A helical minibinder against a Methanobrevibacter KH domain protein

The surface covered by the binder was an elongated patch of a K Homology (KH) domain-containing protein from Methanobrevibacter sp. It ran from a loop bearing a proline and a phenylalanine, past a strand with acidic residues, to a helix that mixed exposed hydrophobic side chains with lysines. The binder, a 71-residue minibinder of two helices, lay across it mainly by its first helix. Nothing was tested at the bench, so all the structures and binding outcomes described here are computed.

Target sequence: MPTTESLKIPLDRLGPLIGLNGAVKKEIESLTGTSLYINSNDGTVVISPTEDMEDPFAVSKTYEIVKSIGKGFHPEKAIQLNNDDYYLEIIELEAYSGESKEELDKQTKRVIGRNGMVINTISELAEISIKIYCNEISLIGNFDNVMLGKKAFVMILNGSKHKSVYEFLKTS

Starting binder sequence: MRRRERRRERLEIEYIFQKLKKEAKKLIRFLYKQIIKNGEKNPELIEAILELAELVEELDRAIKEIEREMQ

Computed backbone of the complex, before any changes:
């Protein structure tokens, strides 16, 4: 049932994952009942169960915590994913750009908006946390809110006007 | 209009599958805690967990297919 998992995160995100004197790593391990091995040379993180693990999904929850830190979330936000009511969703912008660099740039600008206004408005209306990093939109929040936020961004990526998306969120 | 309507329907189906997956995982956690609490393996509980885990995997595949169709 529970098994070891691994993933790579960007090298510049290892600092946030480890934290001062390893405090973040230790907190994650304590909260989840897992053990983290971090290879600082290539960004590989190996997640293993421990004898203190009581949740069959502890390894996969830890995987999501580490992944969200790699996507740019502060550890304090990422740790919320240990709570069964919080979810991480990721939307790949390249999937909506047809391998066109120009279309990718256009879609990126549409989802960010002037001064980040689109992201901030969706974050406020859906009550979720949003990070855009390496052509991905990452969402953290409770289940219903994350699914609403995902729908909002997919509507934008499919060409819907921003005001129509905001009205959708306000009436949900 | 039909394409936009079809994508909306797929998002609603994905929501349902995600919610079913969420509930199946809650049941798995409950059954797993019963095994740990009692300190022994119960074949019927283990079989139920395996069936729920298979359902979770099937739902994962369906969700990924729906997401591909929306792209």
């Amino acid at each position: 049932m529970p098994t070891t998992e691994s993933l790579k995160i960007p090298l510049d995100r290892l600092g946030p994952l480890i934290g001062l004197n390893g405090a973040v790593k230790k907190e994650i391990e304590s909260l989840t009942g897992t053990s983290l091995y971090i290879n600082s040379n290539d960004g590989t993180v190996v997640i293993s169960p421990t004898e203190d693990m009581e949740d069959p999904f502890a390894v996969s929850k830890t995987y999501e915590i580490v992944k969200s830190i790699g996507k740019g979330f502060h550890p304090e936000k990422a740790i919320q994913l240990n709570n069964d009511d919080y979810y991480l969703e990721i939307i790949e912008l390249e999937a909506y750009s047809g391998e066109s660099k120009e279309e990718l740039d256009k879609q990126t600008k549409r989802v960010i908006g002037r001064n980040g206004m689109v992201i901030n408005t969706i974050s406020e209306l859906a009550e979720i946390s949003i990070k855009i990093y390496c052509n991905e939109i990452s969402l953290i929040g409770n289940f219903d809110n994350v699914m609403l936020g995902k729908k909002a961004f997919v509507m934008i990526l499919n060409g819907s006007k921003h005001k129509s998306v905001y009205e959708f969120l306000k009436t949900s | 209009m039909r394409r936009r309507e079809r994508r909306r329907e797929r998002l609603e189906i994905e929501y349902i599958f995600q919610k079913l997956k969420k509930e199946a995982k809650k049941l798995i956690r409950f059954l797993y805690k019963q095994i740990i609490k009692n300190g022994e393996k119960n074949p019927e509980l283990i079989e139920a967990i395996l069936e729920l885990a298979e359902l979770v995997e099937e739902l994962d595949r369906a969700i990924k297919e729906i997401e591909r169709e929306m792209q």

At the outset, binder R7 and L11 met the target helix around K151, V154 and N158. Binder Y15, Q18, K19 and K22 surrounded target F143, while binder K25, I28, R29 and Y32 covered the loop containing target P56 and F57. Each step made several substitutions in the template, the best design up to that point, and was judged against it. All substitutions were in the binder.

Step 1, R7->K + Y32->L + I36->A, was predicted to be harmful. Lysine kept the hydrogen bond to target N158 but lacked the arginine's packing against it. Leucine still rested on target P56 but no longer reached E54, and alanine gave up the faint contact that binder I36 had made with that same glutamate. Binder R29 also came away from target P56. Smaller side chains had thinned both ends of the interface, which probably explained the loss.

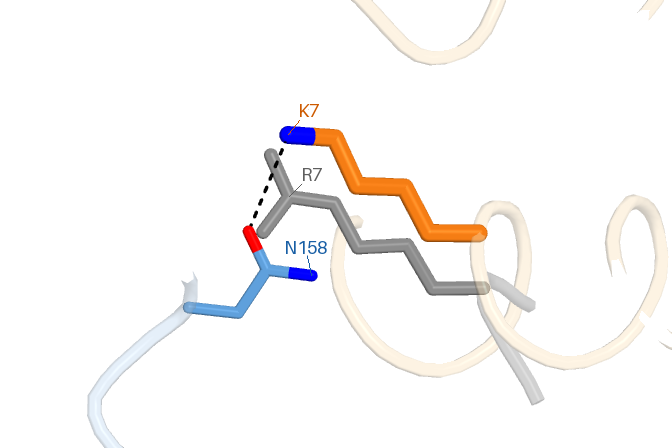
R7->K beside target N158, with the old side chain in gray, the new one in orange and the target's residues in blue. Each close-up shows one of several predicted models, with close polar atoms joined by dashes; the text goes by what most predictions agree on, which may be fewer bonds.

With E12->D + E14->I + E67->Y in step 2, the binder was far less likely to bind, by the model, and could not be placed reliably on the target. Binder E14 and E67 had both formed salt bridges with target K150, although both also sat near the like charge of target E89. Position 12 had only grazed target K151. Leaving K150 without these acidic partners may have cost more than relief from E89 could repay.

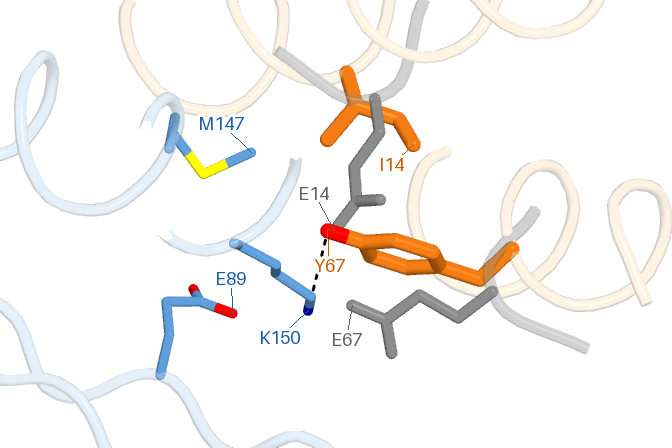
E67->Y and E14->I near target E89, M147 and K150.

Step 3 tried L11->A + I28->K + Y32->F, which was predicted to be very harmful. No dependable bound structure emerged, leaving only the old contacts as a guide. Binder L11 had lain against target K151 and V154, I28 against target F57, and Y32 against target E54 and P56. Shortening one hydrophobic side chain and charging another plausibly weakened two distant anchors at once, while the phenylalanine removed only a hydroxyl.

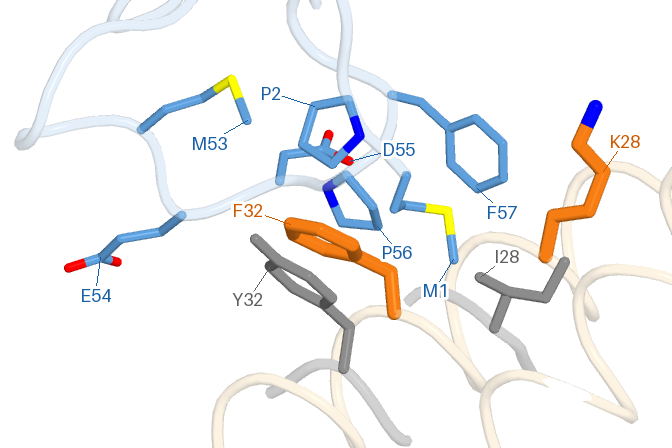
Y32->F and I28->K near target E54, P56 and F57, with the variant laid onto the earlier design's pose.

R4->G + Y15->F + K19->L + M70->G, in step 4, made binding less likely by the model. Phenylalanine preserved the packing against target F143 and M147 but could not make the tyrosine's hydrogen bond to target D144. Leucine touched F143 as the lysine had. The glycines replaced residues at the margin of the site, and binder R7 lost its hydrogen bond to target N158. The missing polar contacts may have mattered, as may glycine's tendency to loosen helices.

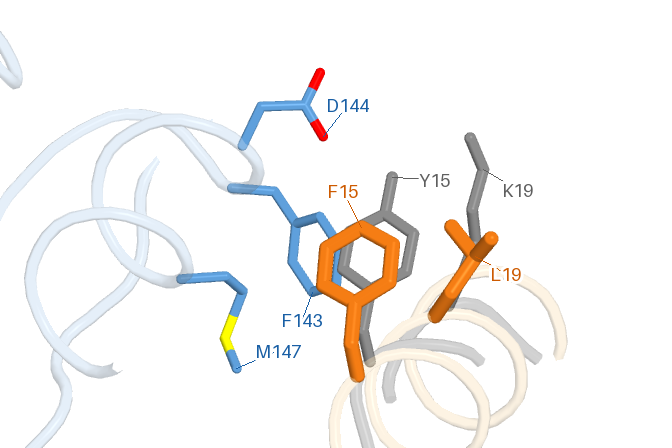
Y15->F and K19->L beside target F143, D144 and M147.

In step 5 the model predicted harm from E12->D + Q18->G + I49->Y. Binder Q18 had hydrogen-bonded to target E89 while lying across F143 and M147, whereas glycine hardly reached F143. The tyrosine only brushed target P56. New salt bridges joined binder D12 to target K151 and binder K19 to target D144, but they apparently could not make up for removing a side chain from the center of the interface.

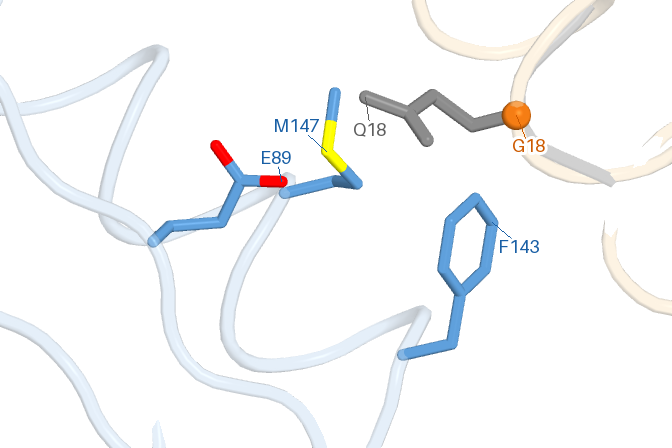
Q18->G opposite target E89, F143 and M147.

Step 6 introduced K19->N + R29->I + I36->L and left the design less likely to bind, by the model. Asparagine retained contact with target F143, and leucine stayed as marginal to target E54 as isoleucine had been. The larger change was at position 29, where arginine had stretched along target D55, P56 and F57 and formed a salt bridge with D84. Isoleucine met F57 alone. The arginine's reach and charge therefore seemed worth its proximity to the positive target K61.

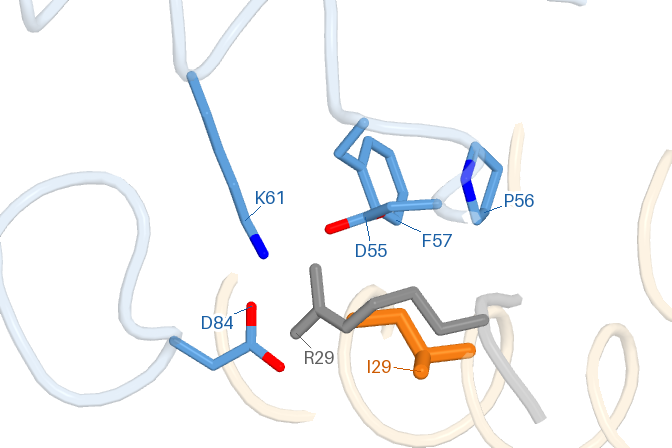
R29->I among target D55, P56, F57, K61 and D84.

The substitutions of step 7, R8->K + E14->D + I28->V + R29->P, were predicted to be severely harmful, and the model found no convincing placement. Proline removed the salt bridge to target D84 and put a residue with no backbone hydrogen-bond donor inside the main binding helix, making it the leading suspect. The side chains facing target K150 and F57, at binder positions 14 and 28, were also shortened, so the cause was not isolated. Binder R8 had made no lasting contact.

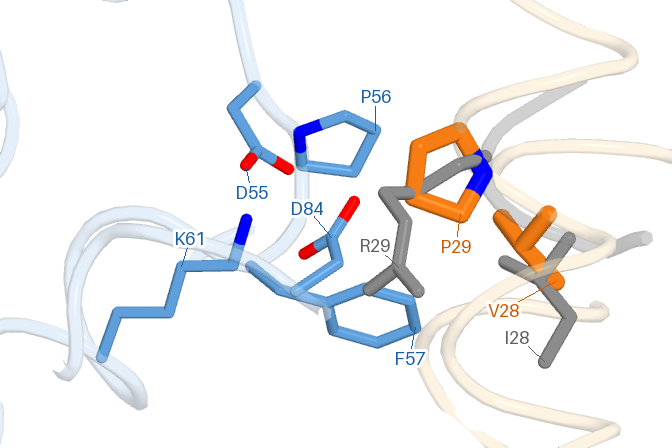
R29->P and I28->V near target P56, F57 and D84.

Step 8 paired K22->F + Y32->W, and the prediction was that the pair was harmful. Phenylalanine kept the lysine's contacts with target Y87 and F143 and added D85. Tryptophan sat on target P56 and hydrogen-bonded to the backbone of E54. Binder K19 and K26 gained salt bridges to target D144 and D85. Farther along, however, binder R7 lost its hold on target N158, and binder L11 left target K151. Gains along one stretch may have been paid for by a poorer fit at the start of the helix.

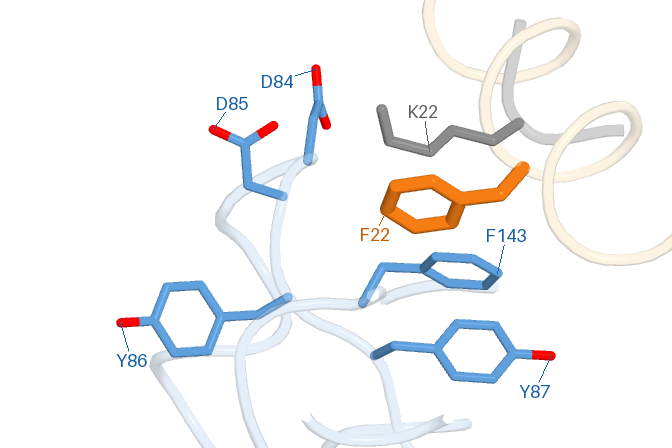
K22->F beside target D84, D85, Y87 and F143.

Step 9 paired Q18->K + Y32->W, and the prediction was that the pair was helpful. Lysine turned the hydrogen bond with target E89 into a salt bridge and still lay across F143 and M147, though it came near the like charge of target K150. Tryptophan rested on target P56, and binder R4 gained a hydrogen bond to target S160. A hydrocarbon stem ending in a positive charge suited a hydrophobic patch bordered by an acid. Since W32 had also been present in step 8, the lysine was the likelier source of the gain, although it was never tried alone. This design became the template.

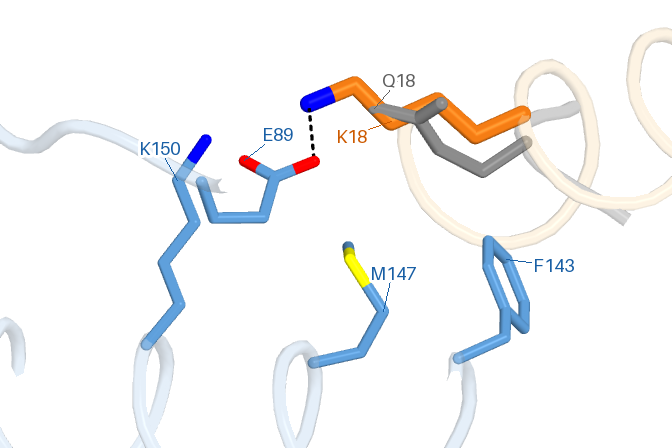
Q18->K among target E89, F143, M147 and K150.

By the model, L11->H + Y15->H + K18->P + W32->E made the step 10 design much less likely to bind, with no trustworthy complex to inspect. The histidines put polar rings where binder L11 had met target V154 and Y15 had covered target F143 and M147. Proline removed the salt bridge to target E89 and probably distorted the helix. Glutamate replaced the ring on target P56 with a negative charge near an already acidic loop. Any of these could have contributed.

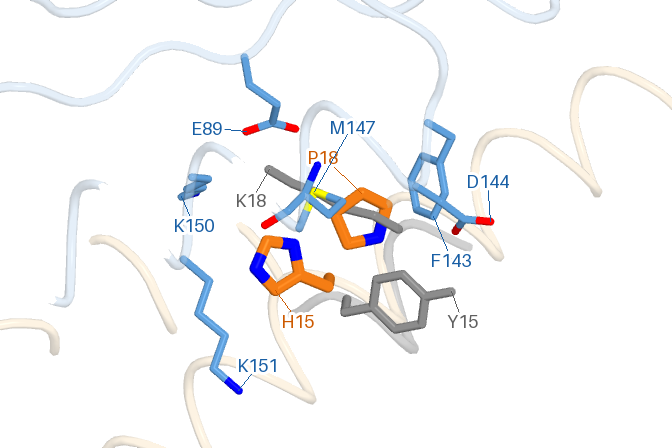
K18->P and Y15->H near target E89, F143, D144 and M147, with the variant laid onto the earlier design's pose.

For step 11, R7->Y + K25->R + I28->D, the predicted harm was large, and the binder's position became uncertain. In the template, binder R7 had touched target Y96 and hydrogen-bonded to N158, K25 had leaned on target F57, and I28 had met both M1 and F57. Aspartate was a poor chemical match for those hydrophobic neighbors. Together with step 3, this suggested that position 28 tolerated neither charge, though other substitutions accompanied both attempts.

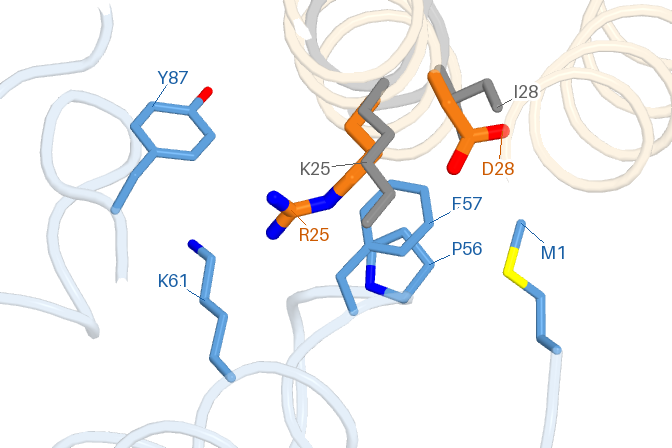
K25->R and I28->D near target M1, P56 and F57, with the variant laid onto the earlier design's pose.

K25->L + R29->Y followed in step 12 and was predicted to be harmful. Leucine kept the contact with target F57, and tyrosine covered target D55, P56 and F57, but the salt bridge to D84 was gone. Binder I28 also lost touch with target M1, while binder E12 gained a salt bridge to target K151. As in step 6, an uncharged residue at position 29 supplied packing without a partner for D84, a plausible reason for both results.

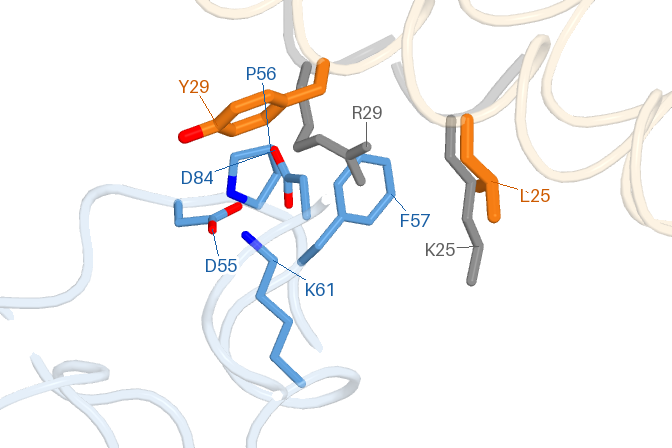
R29->Y and K25->L beside target D55, P56, F57 and D84.

Step 13, Y15->I + K22->F + I28->V, gave a design more likely to bind, by the model. Isoleucine gave up target F143 and the hydrogen bond to D144, settling against M147 and K151 instead. Phenylalanine spread over target D84, D85, Y87 and F143, and valine kept F57 while losing M1. Binder E12, K19 and K26 gained salt bridges to target K151, D144 and D85, respectively, although a few contacts lapsed, including those of binder R4 with target S160 and binder Q71 with target A95.

F22 had been part of a predicted loss in step 8, so its value seemed to depend on its neighbors. Perhaps the smaller residues at positions 15 and 28 let the helix accommodate the ring. All three substitutions were carried into the new template.

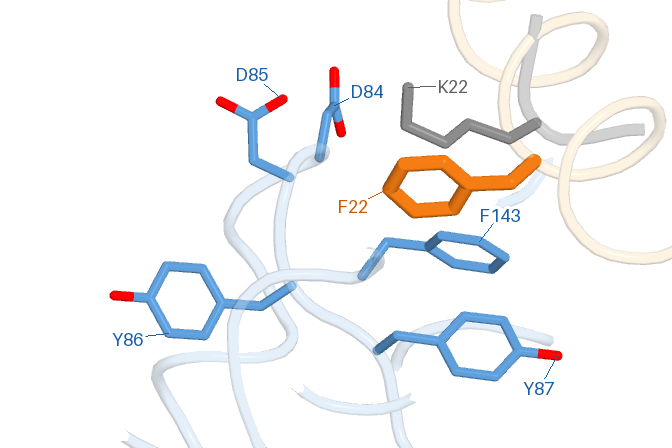
K22->F against target D84, D85, Y87 and F143.

In step 14, R3->K + R8->M + A53->L + Q71->R was predicted to be helpful. Binder A53, on the second helix, had scarcely reached target M1, whereas leucine nestled against both M1 and F57. Arginine at the binder's C terminus turned a glancing contact with target E92 into a salt bridge. Methionine skimmed target V154, M155 and N158, and position 3 stayed clear of the target. Binder R4 and R7 gained packing against target N158 and Y96. The benefit probably came from extending the edges of the interface while preserving its center, and the template took all four substitutions.

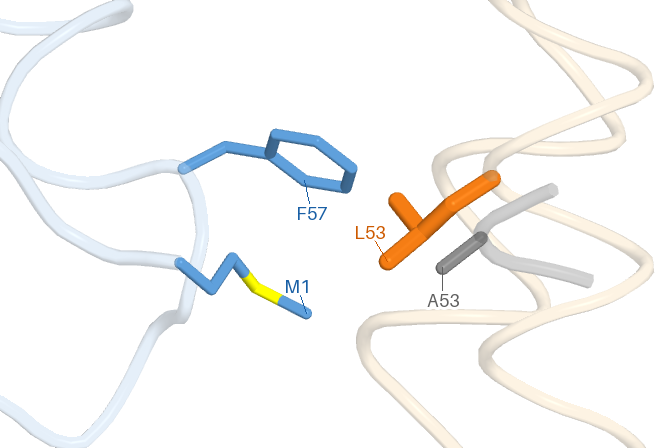
A53->L next to target M1 and F57.

Step 15 tried I15->L + K19->M + F22->H + M70->Q, which the model judged less likely to bind. Leucine held target M147 but lost K151, and methionine kept target F143 without the salt bridge to D144. Histidine stayed against target F143 and Y87, hydrogen-bonding to the latter, but withdrew from D84 and D85. Glutamine made only slight contact with target Y96, where binder M70 had sat firmly. Binder K26 lost its salt bridge to target D85, while binder E67 regained one to target K150. Several small losses seemed to outweigh the gains.

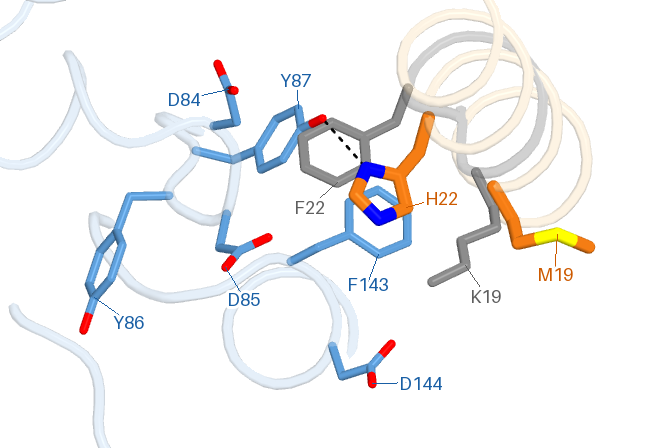
F22->H and K19->M near target D85, Y87, F143 and D144.

The best design overall was that of step 14, which combined the substitutions of steps 9, 13 and 14. By the model it was far more likely to bind than the starting design, and its interface was predicted with confidence.

Final binder sequence: MRKRERRMERLEIEIIFKKLKFEAKKLVRFLWKQIIKNGEKNPELIEAILELLELVEELDRAIKEIEREMR

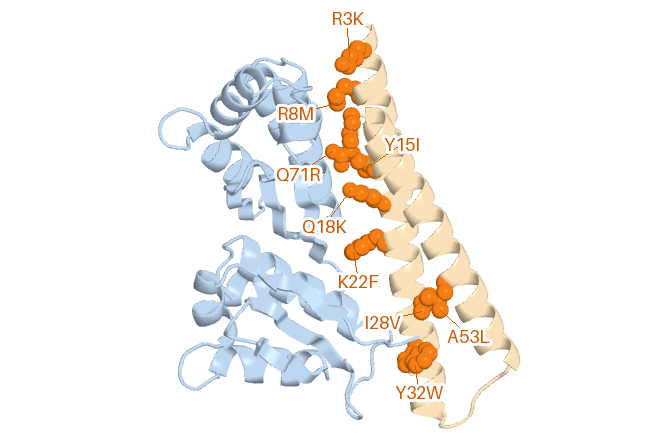
The whole final complex, with the target in pale blue, the binder in pale orange and the side chains that differ from the start as orange spheres.

The predictions favored an unbroken helix with hydrophobic contacts along its length. Binder L11 and I15 covered target V154, M147 and the stem of K151, and F22 covered target Y87 and F143. At the target loop, binder V28, L53 and the stem of K25 surrounded F57, and W32 lay on P56. Around these, the favored designs matched the target's charges: binder K18 with target E89, K19 with D144, K26 with D85, R29 with D84 and R71 with E92, and binder E12 and E14 with target K151 and K150. Binder R7 held target N158 near one end.

The predictions disfavored designs with proline or glycine in the binding helix, a charge at position 28, a small or polar residue at 11, an uncharged residue at 29, or no acids facing target K150. Because substitutions always came in groups, these preferences remained inferences, and aromatic residues at positions 22 and 32 appeared in both better and worse designs, depending on what accompanied them.